# Substitutions in a nanobody against a MaoC family dehydratase

The target is a MaoC family dehydratase from Natronorubrum halophilum: MSTHSQRRGDRYFEDVELGEERTVTDARTITEADIVNYAGVSGDFGDIHVSEEAAKNTAFGRRIAPGNMVHAIAETIGINWAVEAFSYGHDTIRFVNPVFIGDTITVHTEVTDVAEYNEEFGRIVNTYTVTNQRDETVLVDDHILLVKRRTANE

The starting nanobody, numbered sequentially like the target, is: QVQLVESGGGLVQAGGSLRLSCAASGNFGSLNAIGWYRQTPGSQRELVATILGVNGKWAGNTNYVDSVKGRFTISGDNAKNTVYLQMSSLKPEDTAVYYCNLASVDGGTSEFYEYWGQGTQVTVSS

The predicted pose of the binder on its target:
């Protein structure tokens, strides 16, 4: 039997309020190393991501970051901490604008839904809005979390 | 199917103006850019101007080759799903076949697609 290692925080489900917000400004610059390492892990060696000569001849003009790589980075930046929480899934992930090597992302998190789930967990949705240094939105993600209830300690 | 239909080419005197249109239709990936390219006989195609798609609209960053900066403007009309290249202060060296190109990447799978129009002739007489 395997048990996931869980991140600790100071909050239970009952402490999370609809509409609360968090912003990590200029949190991460996307680098060539990120894209190359992601290619090695994911198998995504698409020329538009890893070949400058190929990318410069396209209407993008430059290499662009893989959308799922940007999503993974942004989620780790935007997540709010809880005593015990599980990523249940995502309702929507939208790739809105390309991310280029050298772009710096800001991650804005808003709690957009709070609902009962069961006796042990409540359900929240974090909406992450990711912007670049030009204030352009590049990604939006509705992240569903199950957050431990305080009463579950009975 | 993705289709790109160019129009607006023709013969014009030096110093004149033309507006090229690229009407795009069909379904394509989530990350997109439209570029205008031009080509003369015996030469490789040259990228002239680009516009990024933002959330399904042609309203993102633009870029231009140095030889046309200040003279050409690329823009979108989202109601018509059309990208324009407004060419002003035309010079004889602008004479070429102009091609519309759509570059498209699926943000999730990373599949890359390119689509080309058939081209429209621009001839600038002295």

Every structure and binding effect described here is a computational prediction, not a measurement.

## I34L, L52T and S110A

The starting nanobody is our first working design. Its I34 grazes target A59, L52 packs against target P98 and F100, and S110 hydrogen-bonds to target D44 and H49. With I34L, L52T and S110A, affinity is estimated to be far lower, so none is kept. No reliable pose emerges. Lost packing and hydrogen bonds are plausible causes, but their effects cannot be separated.

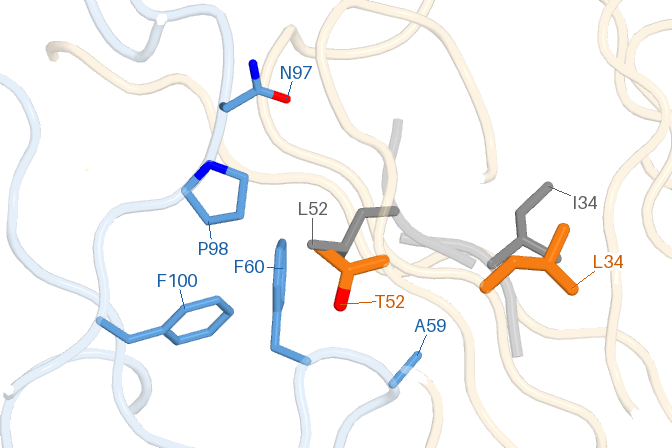
L52T and I34L near target A59, F60, P98 and F100, with old side chains gray, new ones orange and target residues blue. Each close-up shows one of several predicted models, with close polar atoms joined by dashes; the text goes by what most predictions agree on, which may be fewer bonds.

## G35N

G35, in CDR1, lies just within reach of target A59. With G35N, the binder is expected to bind far less avidly, and glycine stays. The mutant cannot be placed with confidence; perhaps this position has no room for asparagine.

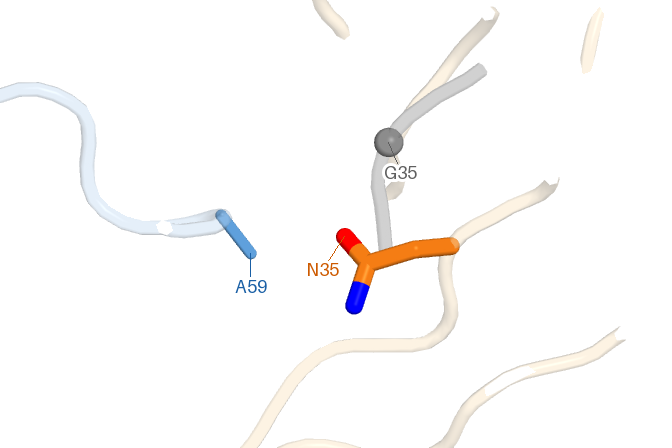
G35N beside target A59.

## G107S

In CDR3, G107 makes backbone-to-backbone hydrogen bonds with target G67 and N68. Introducing G107S decreases predicted affinity, so it is dropped. Serine rests against target F95 and binder L52 gains target F60, but the backbone bonds disappear. A side chain here probably alters how the loop lies.

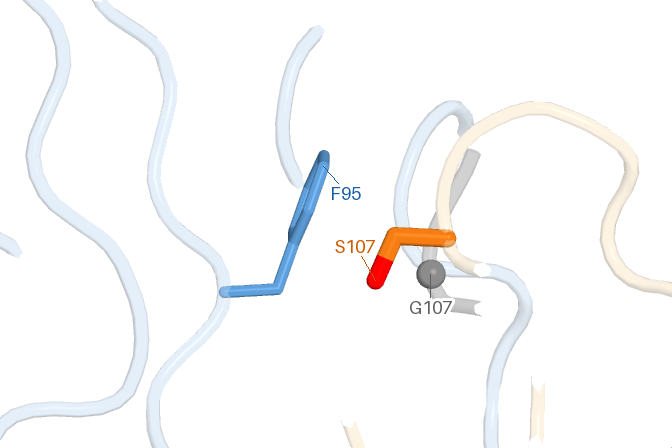
G107S beside target F95.

## T50L, S110M and F112W

Binder T50 touches target A59, S110 bonds to target D44 and H49, and F112 lies against target I48, T58 and F60. The computed effect of T50L, S110M and F112W on binding is a large reduction, and the working design stands. There is no dependable pose, though three larger side chains could crowd the interface.

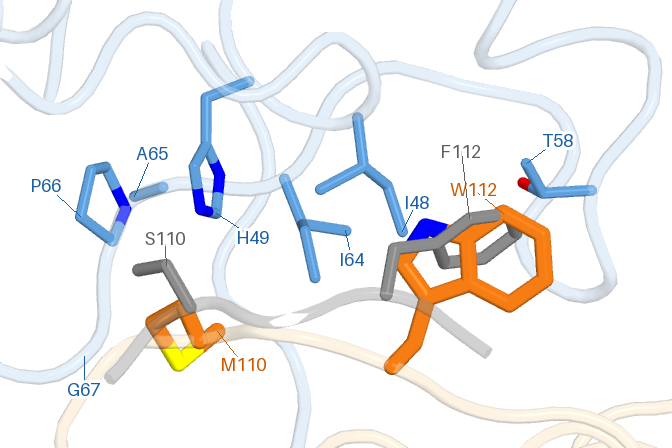
S110M and F112W near target I48, H49, T58 and I64.

## L31I, N55D and V105Y

Binder L31 contacts target F95, N97 and P98, N55 pairs with the backbone of target V96, and V105 meets target I48, F60 and I64. Should L31I, N55D and V105Y be adopted, the target is expected to be held more tightly. All three enter the working design.

I31 keeps the old partners and adds target F60, while D55 switches to hydrogen bonding with target N97. Y105 packs against target H49, F60 and I64 and bonds to H49 and the G67 backbone. Elsewhere, binder S30 bonds to the target F95 backbone, L52 reaches target F60, and S110 loses target H49. Tyrosine's ring and hydroxyl seem suited to this partly polar patch, but no single substitution can take the credit.

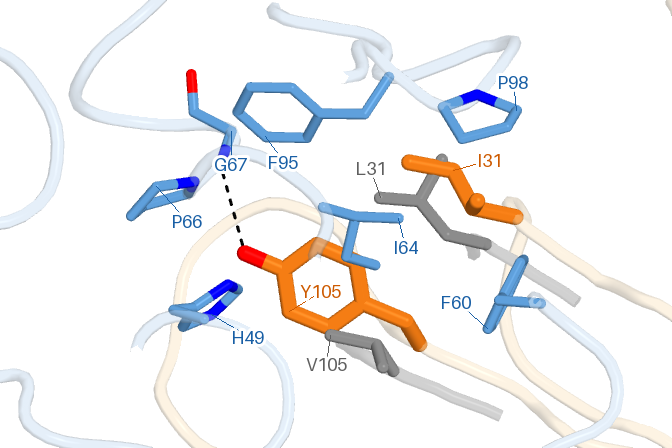
L31I and V105Y among target H49, F60, I64, G67, F95 and P98.

## A33T, I34M and F112E

Binder A33 sits against target A59 and F60, I34 skims A59, and F112 covers target I48, T58 and F60. The affinity of the A33T, I34M and F112E mutant is estimated to be far below the working design's, so it is set aside. No convincing complex results. Putting a carboxylate on a largely nonpolar patch is a likely cost, as is crowding at position 33.

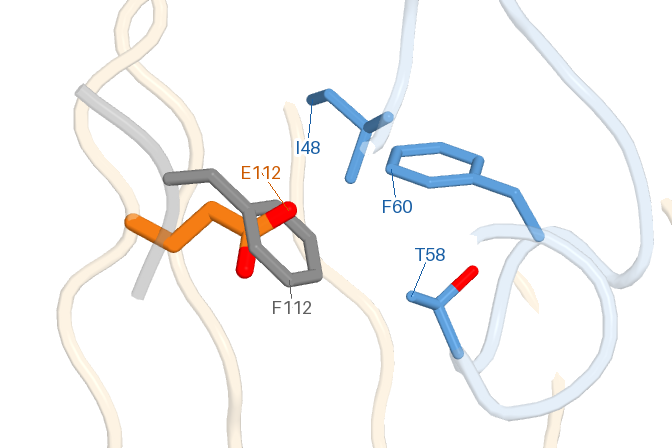
F112E near target I48, T58 and F60.

## I34M

Here I34, with its marginal contact to target A59, changes alone. With I34M, the binder is predicted to bind much as before, and the working design is unchanged. Methionine also only brushes A59, while binder L52 picks up target P98. This suggests that the previous loss depends on A33T, F112E or both.

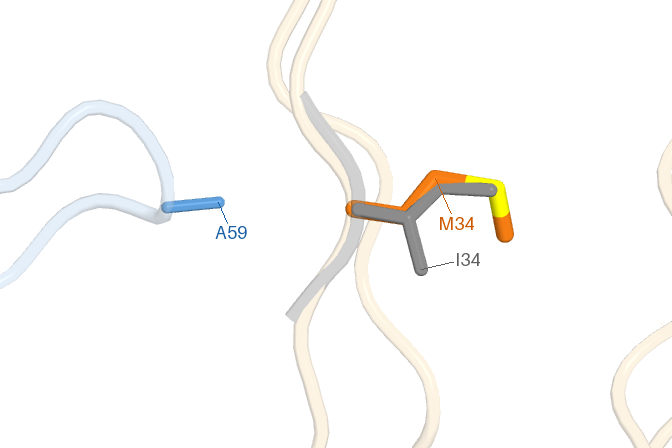
I34M beside target A59.

## G107A, G108V and T109K

The binder backbone bonds to target G67 and N68 at G107 and to N68 at G108; T109 scarcely reaches N68. Introducing G107A, G108V and T109K leaves predicted affinity about unchanged, and none is retained. A107 and V108 trade those bonds for packing against target F95, and K109 finds no lasting partner. Binder L52 gains target P98, and S110 bonds to target H49 again. Gains and losses may cancel.

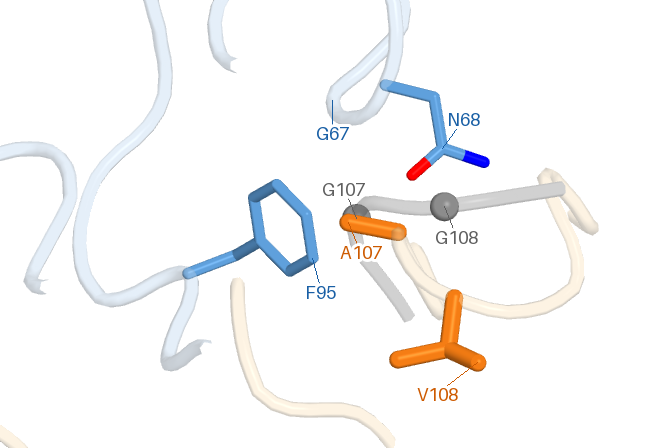
G107A and G108V near target G67, N68 and F95.

## G108E

Binder G108 holds target N68 through its backbone. The modelled effect of G108E on binding is an improvement, and it joins the working design. Glutamate keeps that bond and packs against target F95, presumably with its methylene groups, so charge need not be the explanation. Binder I31 gains target V96, L52 gains target P98, and S110 recovers its bond to target H49, although G107 loses its bond to target G67.

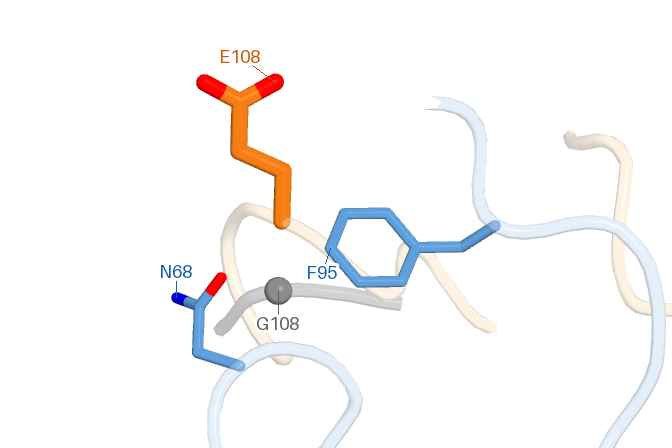
G108E beside target N68 and F95.

## S30Y, D55A and E108F

Binder S30 bonds to the target F95 backbone, D55 bonds to target N97, and E108 engages target N68 and F95. Should S30Y, D55A and E108F be adopted, the target is predicted to be held more weakly, so they are discarded. F108 preserves the old contacts and adds target I93. However, Y30 only grazes target F95 and V96, A55 has no stable contact, and V54 loses target E136. The missing hydrogen bonds may outweigh the added packing.

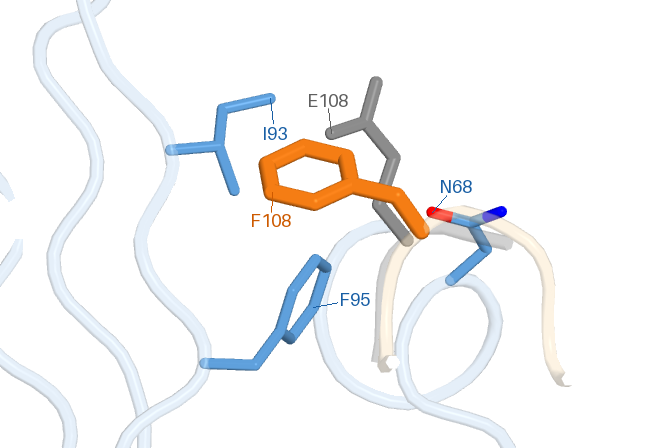
E108F near target N68, I93 and F95.

## V54T

In CDR2, V54 rests against target N97 and E136. The V54T mutant's affinity is estimated to be close to that of the working design, which keeps valine. Threonine bonds to the target V96 backbone and packs against V96 and N97. Binder N61 gains a bond to target E136, but D55 stops bonding to N97, apparently an even exchange.

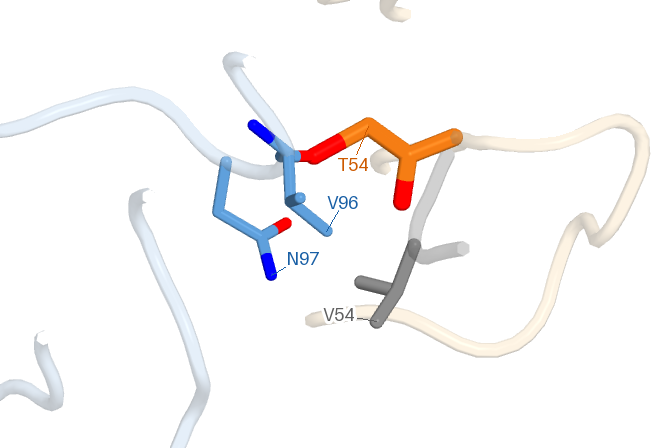
V54T near target V96 and N97, with the old binder laid onto the new pose.

## I31N, A103W and Y105W

Binder I31, A103 and Y105 all touch target F60; I31 also spans target F95 to P98, and Y105 bonds to target H49 and G67. With I31N, A103W and Y105W, the binder is expected to bind far less avidly, and none carries forward. Its placement is uncertain. A polar amide and two bulky indoles could disrupt the fit around F60.

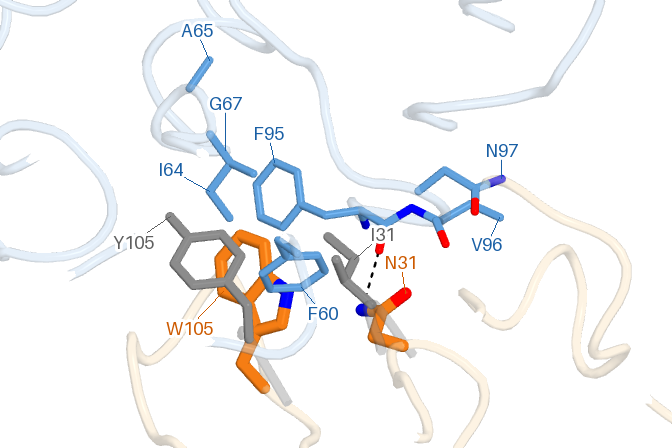
Y105W and I31N near target F60, I64, G67, F95 and N97.

## G35D, L52N and Y105R

Binder G35 borders target A59, L52 covers target F60, P98 and F100, and Y105 lies against target H49, F60 and I64. Introducing G35D, L52N and Y105R sharply decreases computed affinity, so the working design stands. No trustworthy pose is available, but burying charged and polar groups near F60 is probably costly.

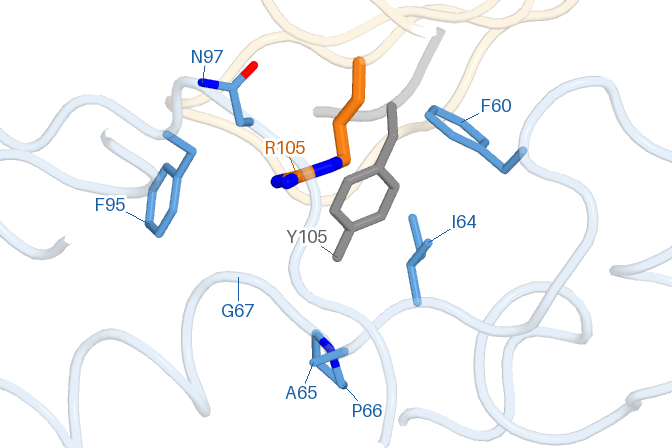
Y105R near target F60, I64, P66 and G67, with the mutant laid onto the earlier design's pose.

## G53R, D55N and Y105W

Binder G53 skims target N97 and P98, D55 bonds to N97, and Y105 bonds to target H49 and G67. The predicted effect of G53R, D55N and Y105W on binding is a reduction, and they are dropped. R53 and N55 hardly reach N97. W105 packs against target H49, I64 and P66 but lacks tyrosine's hydrogen bonds and F60 contact, and binder S110 loses its H49 bond. The thinner polar network may explain the decline.

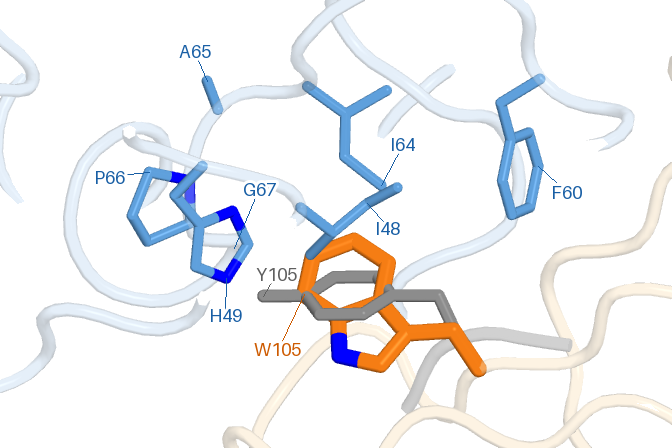
Y105W among target H49, F60, I64, P66 and G67.

## S30I, Y105M and E108M

Binder S30 bonds to target F95, Y105 to target H49 and G67, and E108 to target N68. Should S30I, Y105M and E108M be adopted, the target is expected to be held far more weakly; none is kept. M108 retains glutamate's contacts. I30 packs against target V96, which binder I31 loses, and M105 against target H49 and I64. Neither I30 nor M105 hydrogen-bonds to the target, making them the likelier causes.

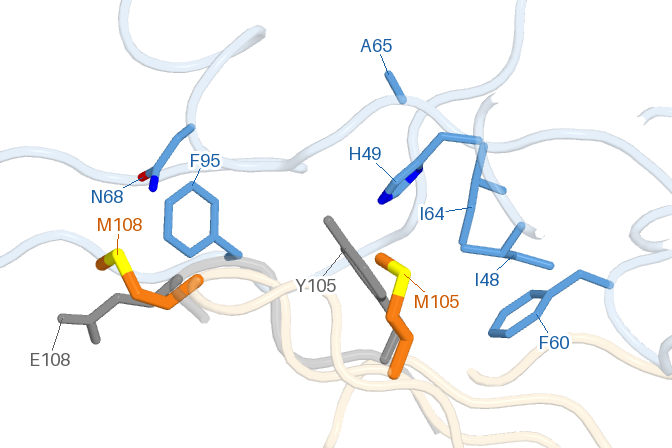
Y105M and E108M near target H49, F60, I64, N68 and F95.

## S30V, Y105P and S110V

Binder S30, Y105 and S110 together supply hydrogen bonds to target F95, G67, H49 and D44. The affinity of the S30V, Y105P and S110V mutant is estimated to be far lower, and it is set aside. Its binding mode is unresolved. Each substitution removes a hydroxyl, and proline may also distort CDR3.

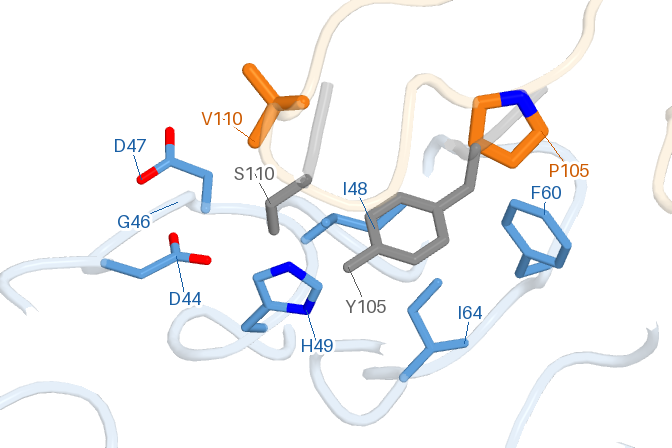
Y105P and S110V near target D44, I48, H49, F60 and I64.

## I34M, G53Q and V54I

Binder I34 grazes target A59, G53 grazes target N97 and P98, and V54 packs against target N97 and E136. With I34M, G53Q and V54I, the binder is predicted to bind more avidly, and all three are kept. Their partners stay the same and binder I31 loses target V96, so the contacts do not explain the gain. Since I34M alone is neutral in an earlier background, the CDR2 pair may matter more.

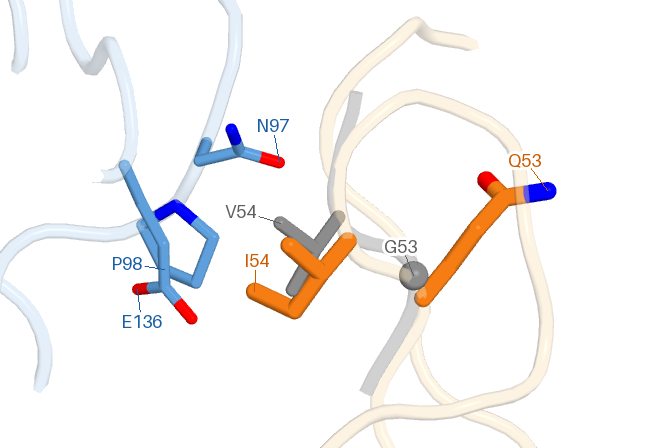
V54I and G53Q beside target N97, P98 and E136.

## The final design and what the target favors

The best design carries L31I, I34M, G53Q, V54I, N55D, V105Y and G108E. Its interface is confidently modelled, and it is predicted to bind far better than the starting nanobody.

Its sequence is: QVQLVESGGGLVQAGGSLRLSCAASGNFGSINAMGWYRQTPGSQRELVATILQIDGKWAGNTNYVDSVKGRFTISGDNAKNTVYLQMSSLKPEDTAVYYCNLASYDGETSEFYEYWGQGTQVTVSS

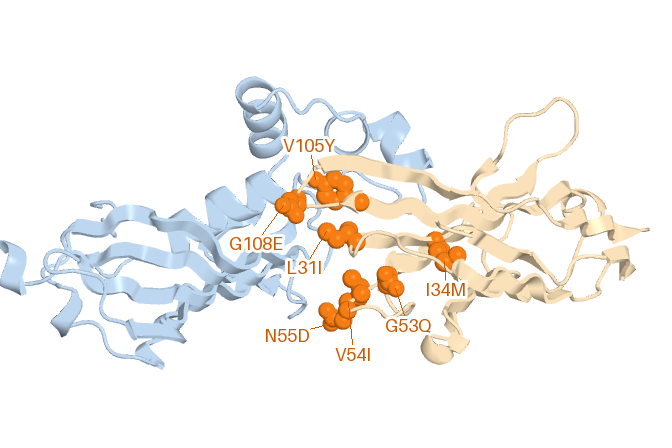
The whole final complex, with the target pale blue, the binder pale orange and side chains that differ from the start as orange spheres.

The predictions favor a nonpolar collar around target F60, formed by binder I31, A33, L52, A103, Y105 and F112. Beside it, binder T50 touches target A59, and framework Y37, never varied, bonds to the backbone of target N57 and A59. At position 105 they favor tyrosine, which both packs and hydrogen-bonds, although it is only ever changed alongside other positions.

Around this core, they favor serines at 30 and 110 for target F95, D44 and H49, and isoleucine at 54 with aspartate at 55 for target N97. Glycine suits 107, while glutamate at 108 reaches target F95 and keeps the backbone bond to target N68.

They disfavor G35N and G107S individually. On the weaker evidence of combined substitutions, they also disfavor enlarging the alanines at 33 and 103, putting charged or small polar side chains into the collar, and trading hydrogen-bonding groups for nonpolar bulk.